Biochemist: The target is ComL, a competence protein from an unclassified Halomonas, possibly just one domain of it. The binder is a nanobody.

Target: MTGKTARAAASRFIRLHPTHPQADYALYMRGLSSWQAGRFSLERLRLIDISKRDLGASRDAYTDFRELVSRYPDSEYAPDAQQRIIYLRNLLARHELHVADFYLRKGAYLAAVERGRWVVENFPEAEATRDALAVMVEGYLGLDMRDRAREVLQVLIENDPGNERLRGRTFRPQHVSAESLSA

Starting nanobody: QVQLVESGGGVVQPGRSLRLSCAASGSVSSIYTMGWYRQAPGKQRELVASIDKDGILKNYADSVKGRFTISRDNSKNTMYLQMNSLKPEDTAVYYCYARAIAWTEGVIPYLYTYWGQGTQVTVSS

Co-folded model of the target and the binder:
Amino acid sequence: MTGKTARAAASRFIRLHPTHPQADYALYMRGLSSWQAGRFSLERLRLIDISKRDLGASRDAYTDFRELVSRYPDSEYAPDAQQRIIYLRNLLARHELHVADFYLRKGAYLAAVERGRWVVENFPEAEATRDALAVMVEGYLGLDMRDRAREVLQVLIENDPGNERLRGRTFRPQHVSAESLSA
Amino acid sequence: QVQLVESGGGVVQPGRSLRLSCAASGSVSSIYTMGWYRQAPGKQRELVASIDKDGILKNYADSVKGRFTISRDNSKNTMYLQMNSLKPEDTAVYYCYARAIAWTEGVIPYLYTYWGQGTQVTVSS
Repeated sequence: MTGKTARAAASRFIRLHPTHPQADYALYMRGLSSWQAGRFSLERLRLIDISKRDLGASRDAYTDFRELVSRYPDSEYAPDAQQRIIYLRNLLARHELHVADFYLRKGAYLAAVERGRWVVENFPEAEATRDALAVMVEGYLGLDMRDRAREVLQVLIENDPGNERLRGRTFRPQHVSAESLSA
Repeated sequence: QVQLVESGGGVVQPGRSLRLSCAASGSVSSIYTMGWYRQAPGKQRELVASIDKDGILKNYADSVKGRFTISRDNSKNTMYLQMNSLKPEDTAVYYCYARAIAWTEGVIPYLYTYWGQGTQVTVSS
């Protein structure tokens, strides 16, 4: 049984029968199918940081569990779905930052900035979001946009003064060959 | 740019309930988290509960789990804290807060925390 087949069946049931007493279970099973598909190959490998992989199934699970809690907040499955949403949010945010770090290493600074912006916009509560600000500072430094880098640096200092990329009010670039930036 | 007004505090006996409200106005679309902190005399401010923009992810301090329920009504831009089975240890000033992102020129994210004025909750017999 593939996750896509089970997902399609659950989607059809929910679309046709949204007030059915088991619609919450069907939606929960849709989320679990995607969740298990994303974890199945990783458990076989057991040592891979899954935030570095293609996360299509994990994005589907995130969407499904959010829909469950939104549509059926009193569902007996809602508490479990909430915990899975928190895990998936953190996973997806870390993935974006790994991609952004790759772009910084390759000199694709605009792409790195866009990934950092996306994390801030879509996952503002994730722990990785503090590091997304640092990615944006460094990406702007790589683009020689020092005024914009300084503006984001001020935000980083105000929101994460203990960030490992900071020495006091000075930003230490990790990949970009640029002078340190002081706020 | 966001204003928060709390209501619903008061004096109640142990075991009773109160419902706090926090009405948000101004740039409310920029808010991504709302919640409640409380501060008892001589103690540090502590998080009580928080709720995300869509009302989906809720977080509670261990000391209030099972007794307090956070919710929000986005059509009224108002957040609620239902406080059941109140204890003397819940006595504190309760502060509504909101975290927001404002995008300057679409590219610079400014992160803000806004606070309400506070409402007193006193639980005593």

What is the site like?

Structural biologist: It is mostly helical, mixing hydrophobic and charged side chains. Numbering is sequential along each chain; replaced residues are the nanobody's, and their partners are the target's. All structures and binding outcomes here are predicted, not measured.

Biochemist: How does a candidate with Y32G, I108P and L111M fare?

Structural biologist: Y32 rests on target P124 and E125, I108 on R148, E151 and V152, and L111 on V155 and N159. It is predicted to bind far worse than the start. No reliable pose emerges, so the cause is unclear.

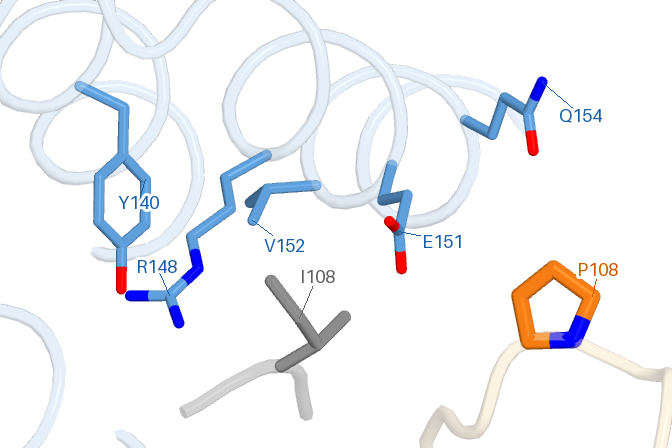
I108P laid onto the earlier pose near target R148, E151 and V152, with the old side chain gray, the new orange and target residues blue. Here and below, any dashes link polar atoms that lie close in one sampled model; only those that persist from model to model count as bonds in the text.

Biochemist: What about D54W, L57I and V107D?

Structural biologist: D54 forms a salt bridge with target R66, L57 touches Q82 and I85, and V107 touches R148 while its backbone hydrogen-bonds to Y140. Predicted binding is worse. W54 only grazes R66, I57 adds I86, and D107 pairs with R117. Binder D52 and E105 lose their salt bridges too, perhaps outweighing the gains.

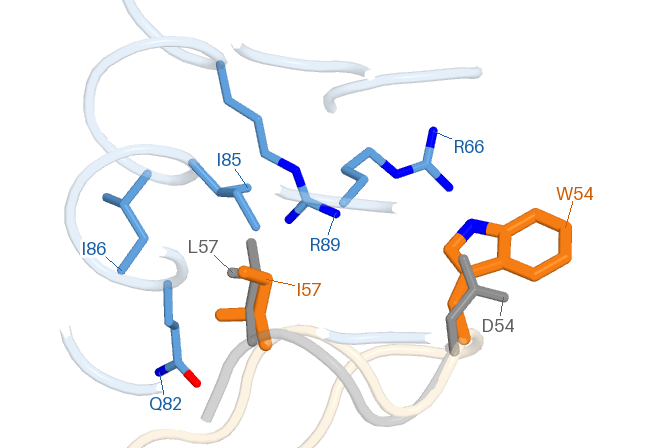
L57I and D54W beside target R66, Q82, I85 and I86.

Biochemist: And P109G alone?

Structural biologist: P109, in CDR3, sits against target V120 and M136. The candidate is predicted to bind worse. Glycine merely brushes V155, and binder Y110 loses its hydrogen bond to E151. Proline probably supplies both packing and loop rigidity.

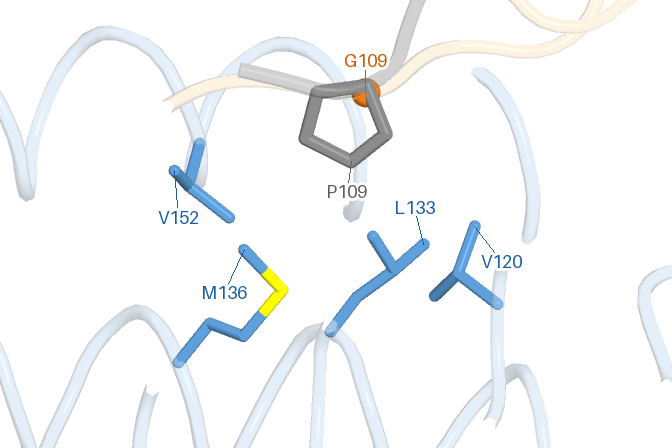
P109G with target V120 and M136.

Biochemist: What does Y32W do?

Structural biologist: It enlarges the CDR1 ring lying on target P124 and E125, and is predicted to bind worse. Tryptophan touches N122 and P124 instead, and Y110 again loses its hydrogen bond. The bigger ring may shift the fit.

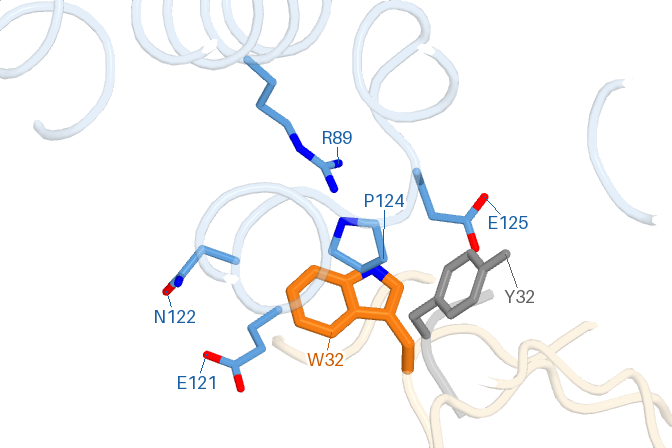
Y32W near target N122, P124 and E125.

Biochemist: Suppose we combine I56M, Y110K and L111I?

Structural biologist: I56 contacts target R66, V69 and S70. Y110 hydrogen-bonds to E151 and shares V155 with L111. This is predicted to bind worse. I111 keeps leucine's partners, but M56 loses S70, and K110 hardly meets E151 despite their opposite charges. Either loss could contribute.

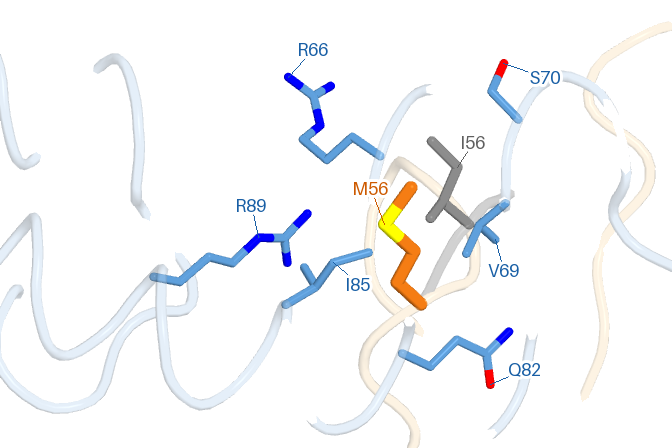
I56M beside target R66, V69 and S70.

Biochemist: How about Y32F, I101Y and G106S?

Structural biologist: Y32 and I101 share target P124, I101 also touches V120, and the G106 backbone hydrogen-bonds to R117. Far worse binding is predicted. F32 keeps its partners, Y101 loses V120, and S106 turns to Y140 and R148. Binder T33, D52 and E105 lose polar contacts, suggesting a broad displacement.

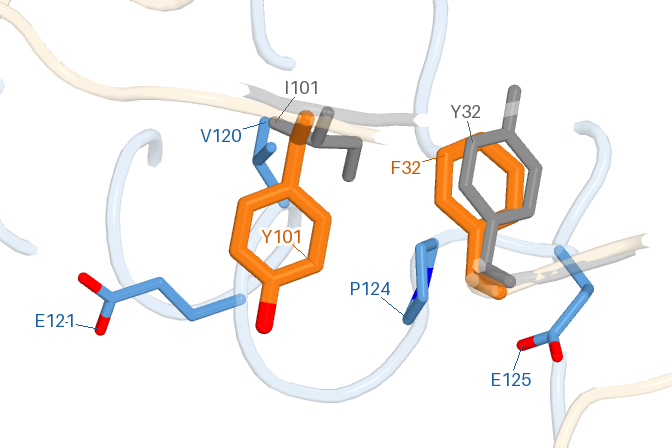
I101Y and Y32F with target V120, P124 and E125.

Biochemist: And L111D by itself?

Structural biologist: Leucine lies against target V155 and N159. With aspartate, the candidate is predicted to bind far worse. D111 scarcely reaches N159, probably because a short, charged side chain suits this largely hydrophobic patch poorly.

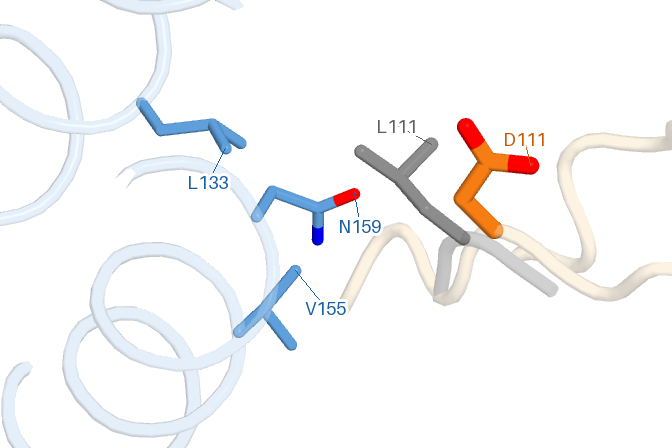
L111D near target L133, V155 and N159.

Biochemist: What happens with P109V?

Structural biologist: Valine replaces the proline on target V120 and M136, and predicted binding is worse. It retains only M136, while binder I108 and Y110 slip off V152 and V155. As with glycine, the loop seems to miss proline's shape.

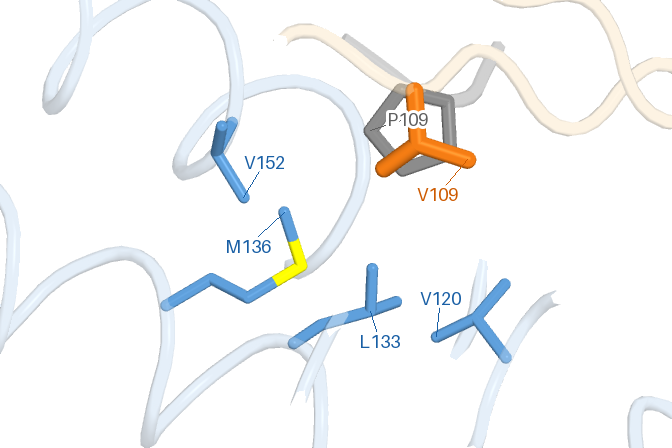
P109V with target V120, M136 and V152.

Biochemist: And L111F?

Structural biologist: This replaces the leucine on target V155 and N159, and is predicted to bind better, becoming the best design so far. F111 keeps both and reaches L133, probably filling the hydrophobic patch more fully. The binder's K58 backbone gains a hydrogen bond to Q82, although V107 and Y110 lose theirs and I108 leaves V152.

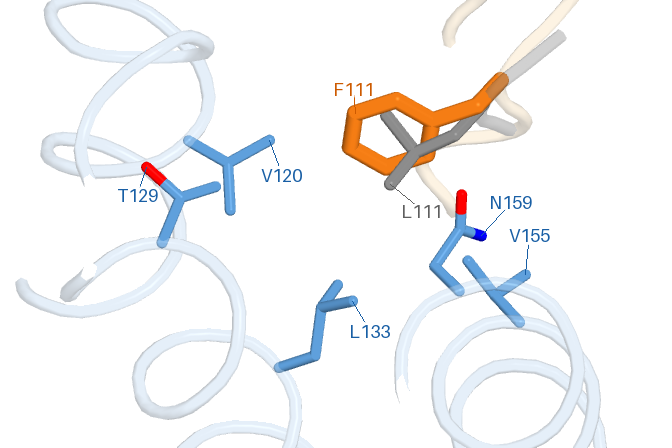
L111F among target L133, V155 and N159.

Biochemist: With F111 carried forward, what do Y32Q, I56G and P109L do?

Structural biologist: The originals pack against target P124 and E125, R66 through S70, and V120 and M136, respectively. The candidate is predicted to bind far worse, with no dependable pose. Disturbing all three CDRs together may be too much.

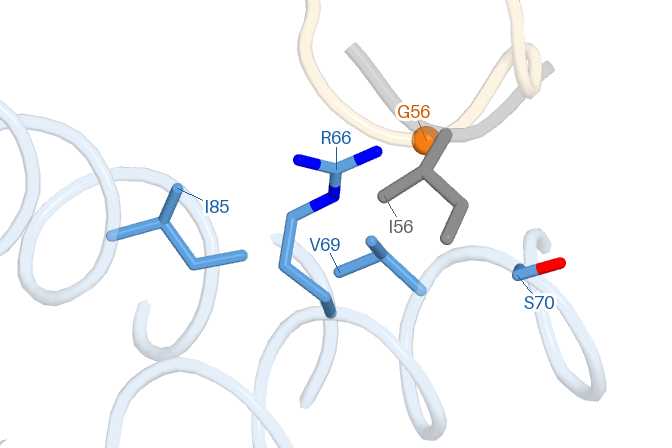
I56G near target R66, V69 and S70.

Biochemist: What about T33N, T104K and V107L?

Structural biologist: T33 hydrogen-bonds to target E125, T104 has no lasting partner, and V107 touches R148. Together they are predicted to bind better, making this the best design so far. N33 keeps the bond and adds packing, K104 forms a salt bridge with E151, and L107 packs on Y140 and R148, restoring the backbone bond to Y140. Binder W103 gains E121 and M136, and I108 regains V152. Charge pairing and fuller packing plausibly help, but no single replacement can take credit.

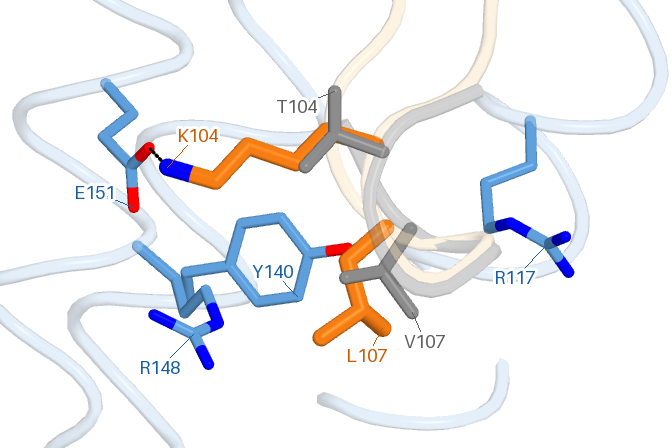
V107L and T104K beside target Y140, R148 and E151.

Biochemist: Keeping those, what if we add I101L, E105D and T113V?

Structural biologist: I101 touches target V120 and P124, E105 pairs with R148, and T113 has no stable contact. Predicted binding is about the same, so they are not kept. L101 holds only V120, D105 preserves the salt bridge, and V113 stays uninvolved. The similar chemistry seems tolerated.

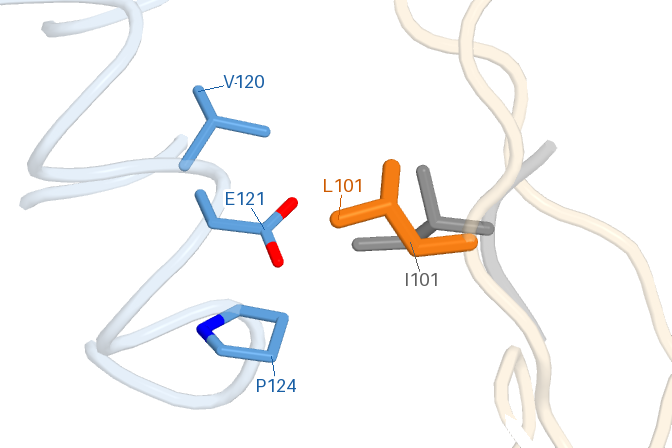
I101L near target V120 and P124.

Biochemist: And Y32D, I108N and Y110E?

Structural biologist: Y32 covers target P124 and E125, I108 meets R148, E151 and V152, and Y110 engages E151 and V155. This is predicted to bind far worse. N108 hydrogen-bonds to Y140 and E151, but D32 makes little contact and E110 has no steady partner. Swapping rings for acids near target glutamates probably costs packing and adds repulsion.

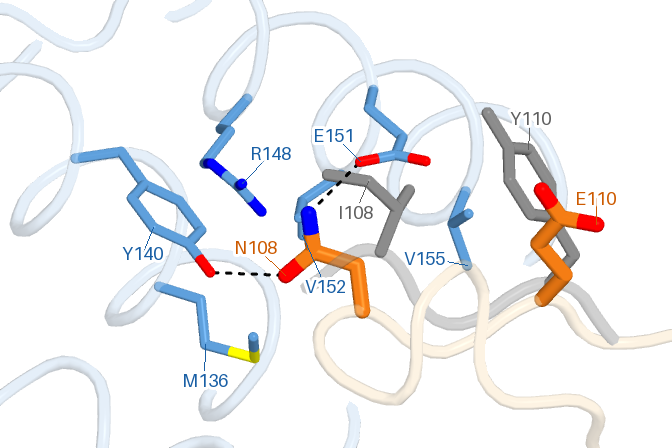
I108N and Y110E with target Y140, E151, V152 and V155.

Biochemist: How does G106D fare?

Structural biologist: Glycine's backbone hydrogen-bonds to target R117. Predicted binding is essentially unchanged. Aspartate keeps that bond and adds a salt bridge to R117, whose benefit may be offset by shedding water. Glycine stays.

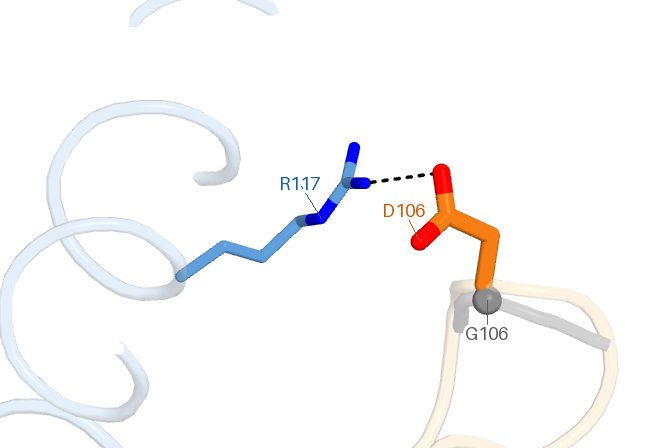
G106D beside target R117.

Biochemist: And I56V?

Structural biologist: Isoleucine rests on target R66, V69 and S70. The candidate is predicted to bind about as well, and is not kept. Valine gives up only S70, suggesting that contact is dispensable.

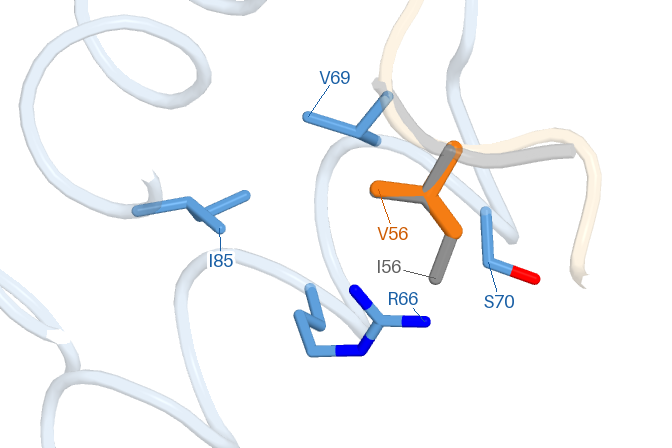
I56V with target R66, V69 and S70.

Biochemist: What does D54Y do?

Structural biologist: It replaces the aspartate paired with target R66. Predicted binding barely changes, so D54 remains. Tyrosine packs against R66, which may compensate for the salt bridge.

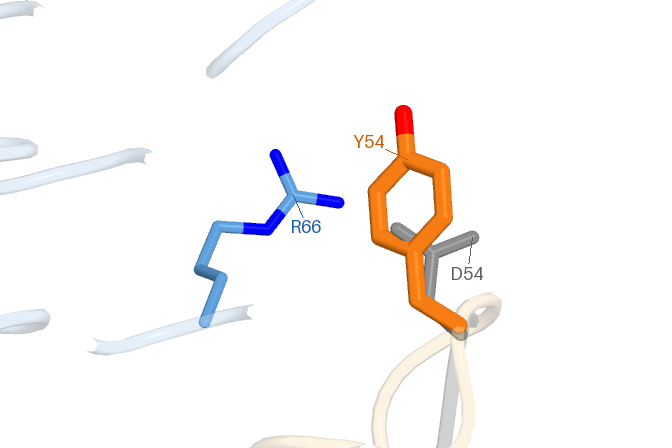
D54Y beside target R66.

Biochemist: What about L57I, K58P and L107P?

Structural biologist: L57 touches target Q82, I85 and I86, while the K58 and L107 backbones hydrogen-bond to Q82 and Y140. Predicted binding is similar, so none is adopted. I57 keeps its partners, P58 only skims Q82, and P107 retains the Y140 bond while packing on R117. Binder K104 loses its salt bridge but D54 gains one with R89, so gains and losses may cancel.

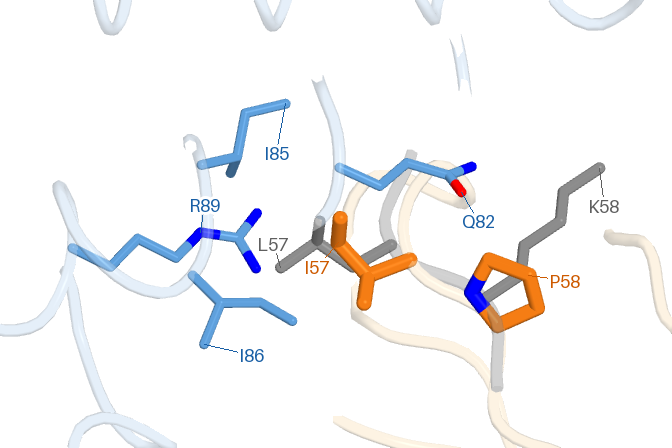
L57I and K58P near target Q82, I85 and I86.

Biochemist: Which design is best overall?

Structural biologist: The one carrying T33N, T104K, V107L and L111F. It is predicted to bind far better than the start, with a confidently modeled interface.

Final nanobody: QVQLVESGGGVVQPGRSLRLSCAASGSVSSIYNMGWYRQAPGKQRELVASIDKDGILKNYADSVKGRFTISRDNSKNTMYLQMNSLKPEDTAVYYCYARAIAWKEGLIPYFYTYWGQGTQVTVSS

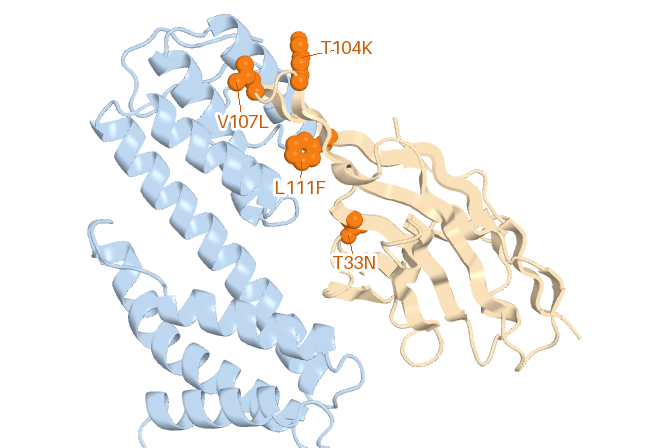
The final complex, with the target pale blue, the binder pale orange and side chains that differ from the start as orange spheres.

Biochemist: So what does this target want?

Structural biologist: The predictions favor a largely hydrophobic CDR3, with phenylalanine at 111 against target L133 and V155 and proline at 109 against V120 and M136. Binder W103, I108 and Y110 extend that surface, though none is tested alone. N33, K104 and L107 are favored as a group, meeting target E125, E151 and Y140.

Tyrosine is preferred to tryptophan at binder position 32. Other positions look more forgiving: aspartate or tyrosine at 54, isoleucine or valine at 56, either acid at 105, and glycine or aspartate at 106. The predictions argue against charge at 111, replacing P109 and, less certainly, acids at 32 and 110.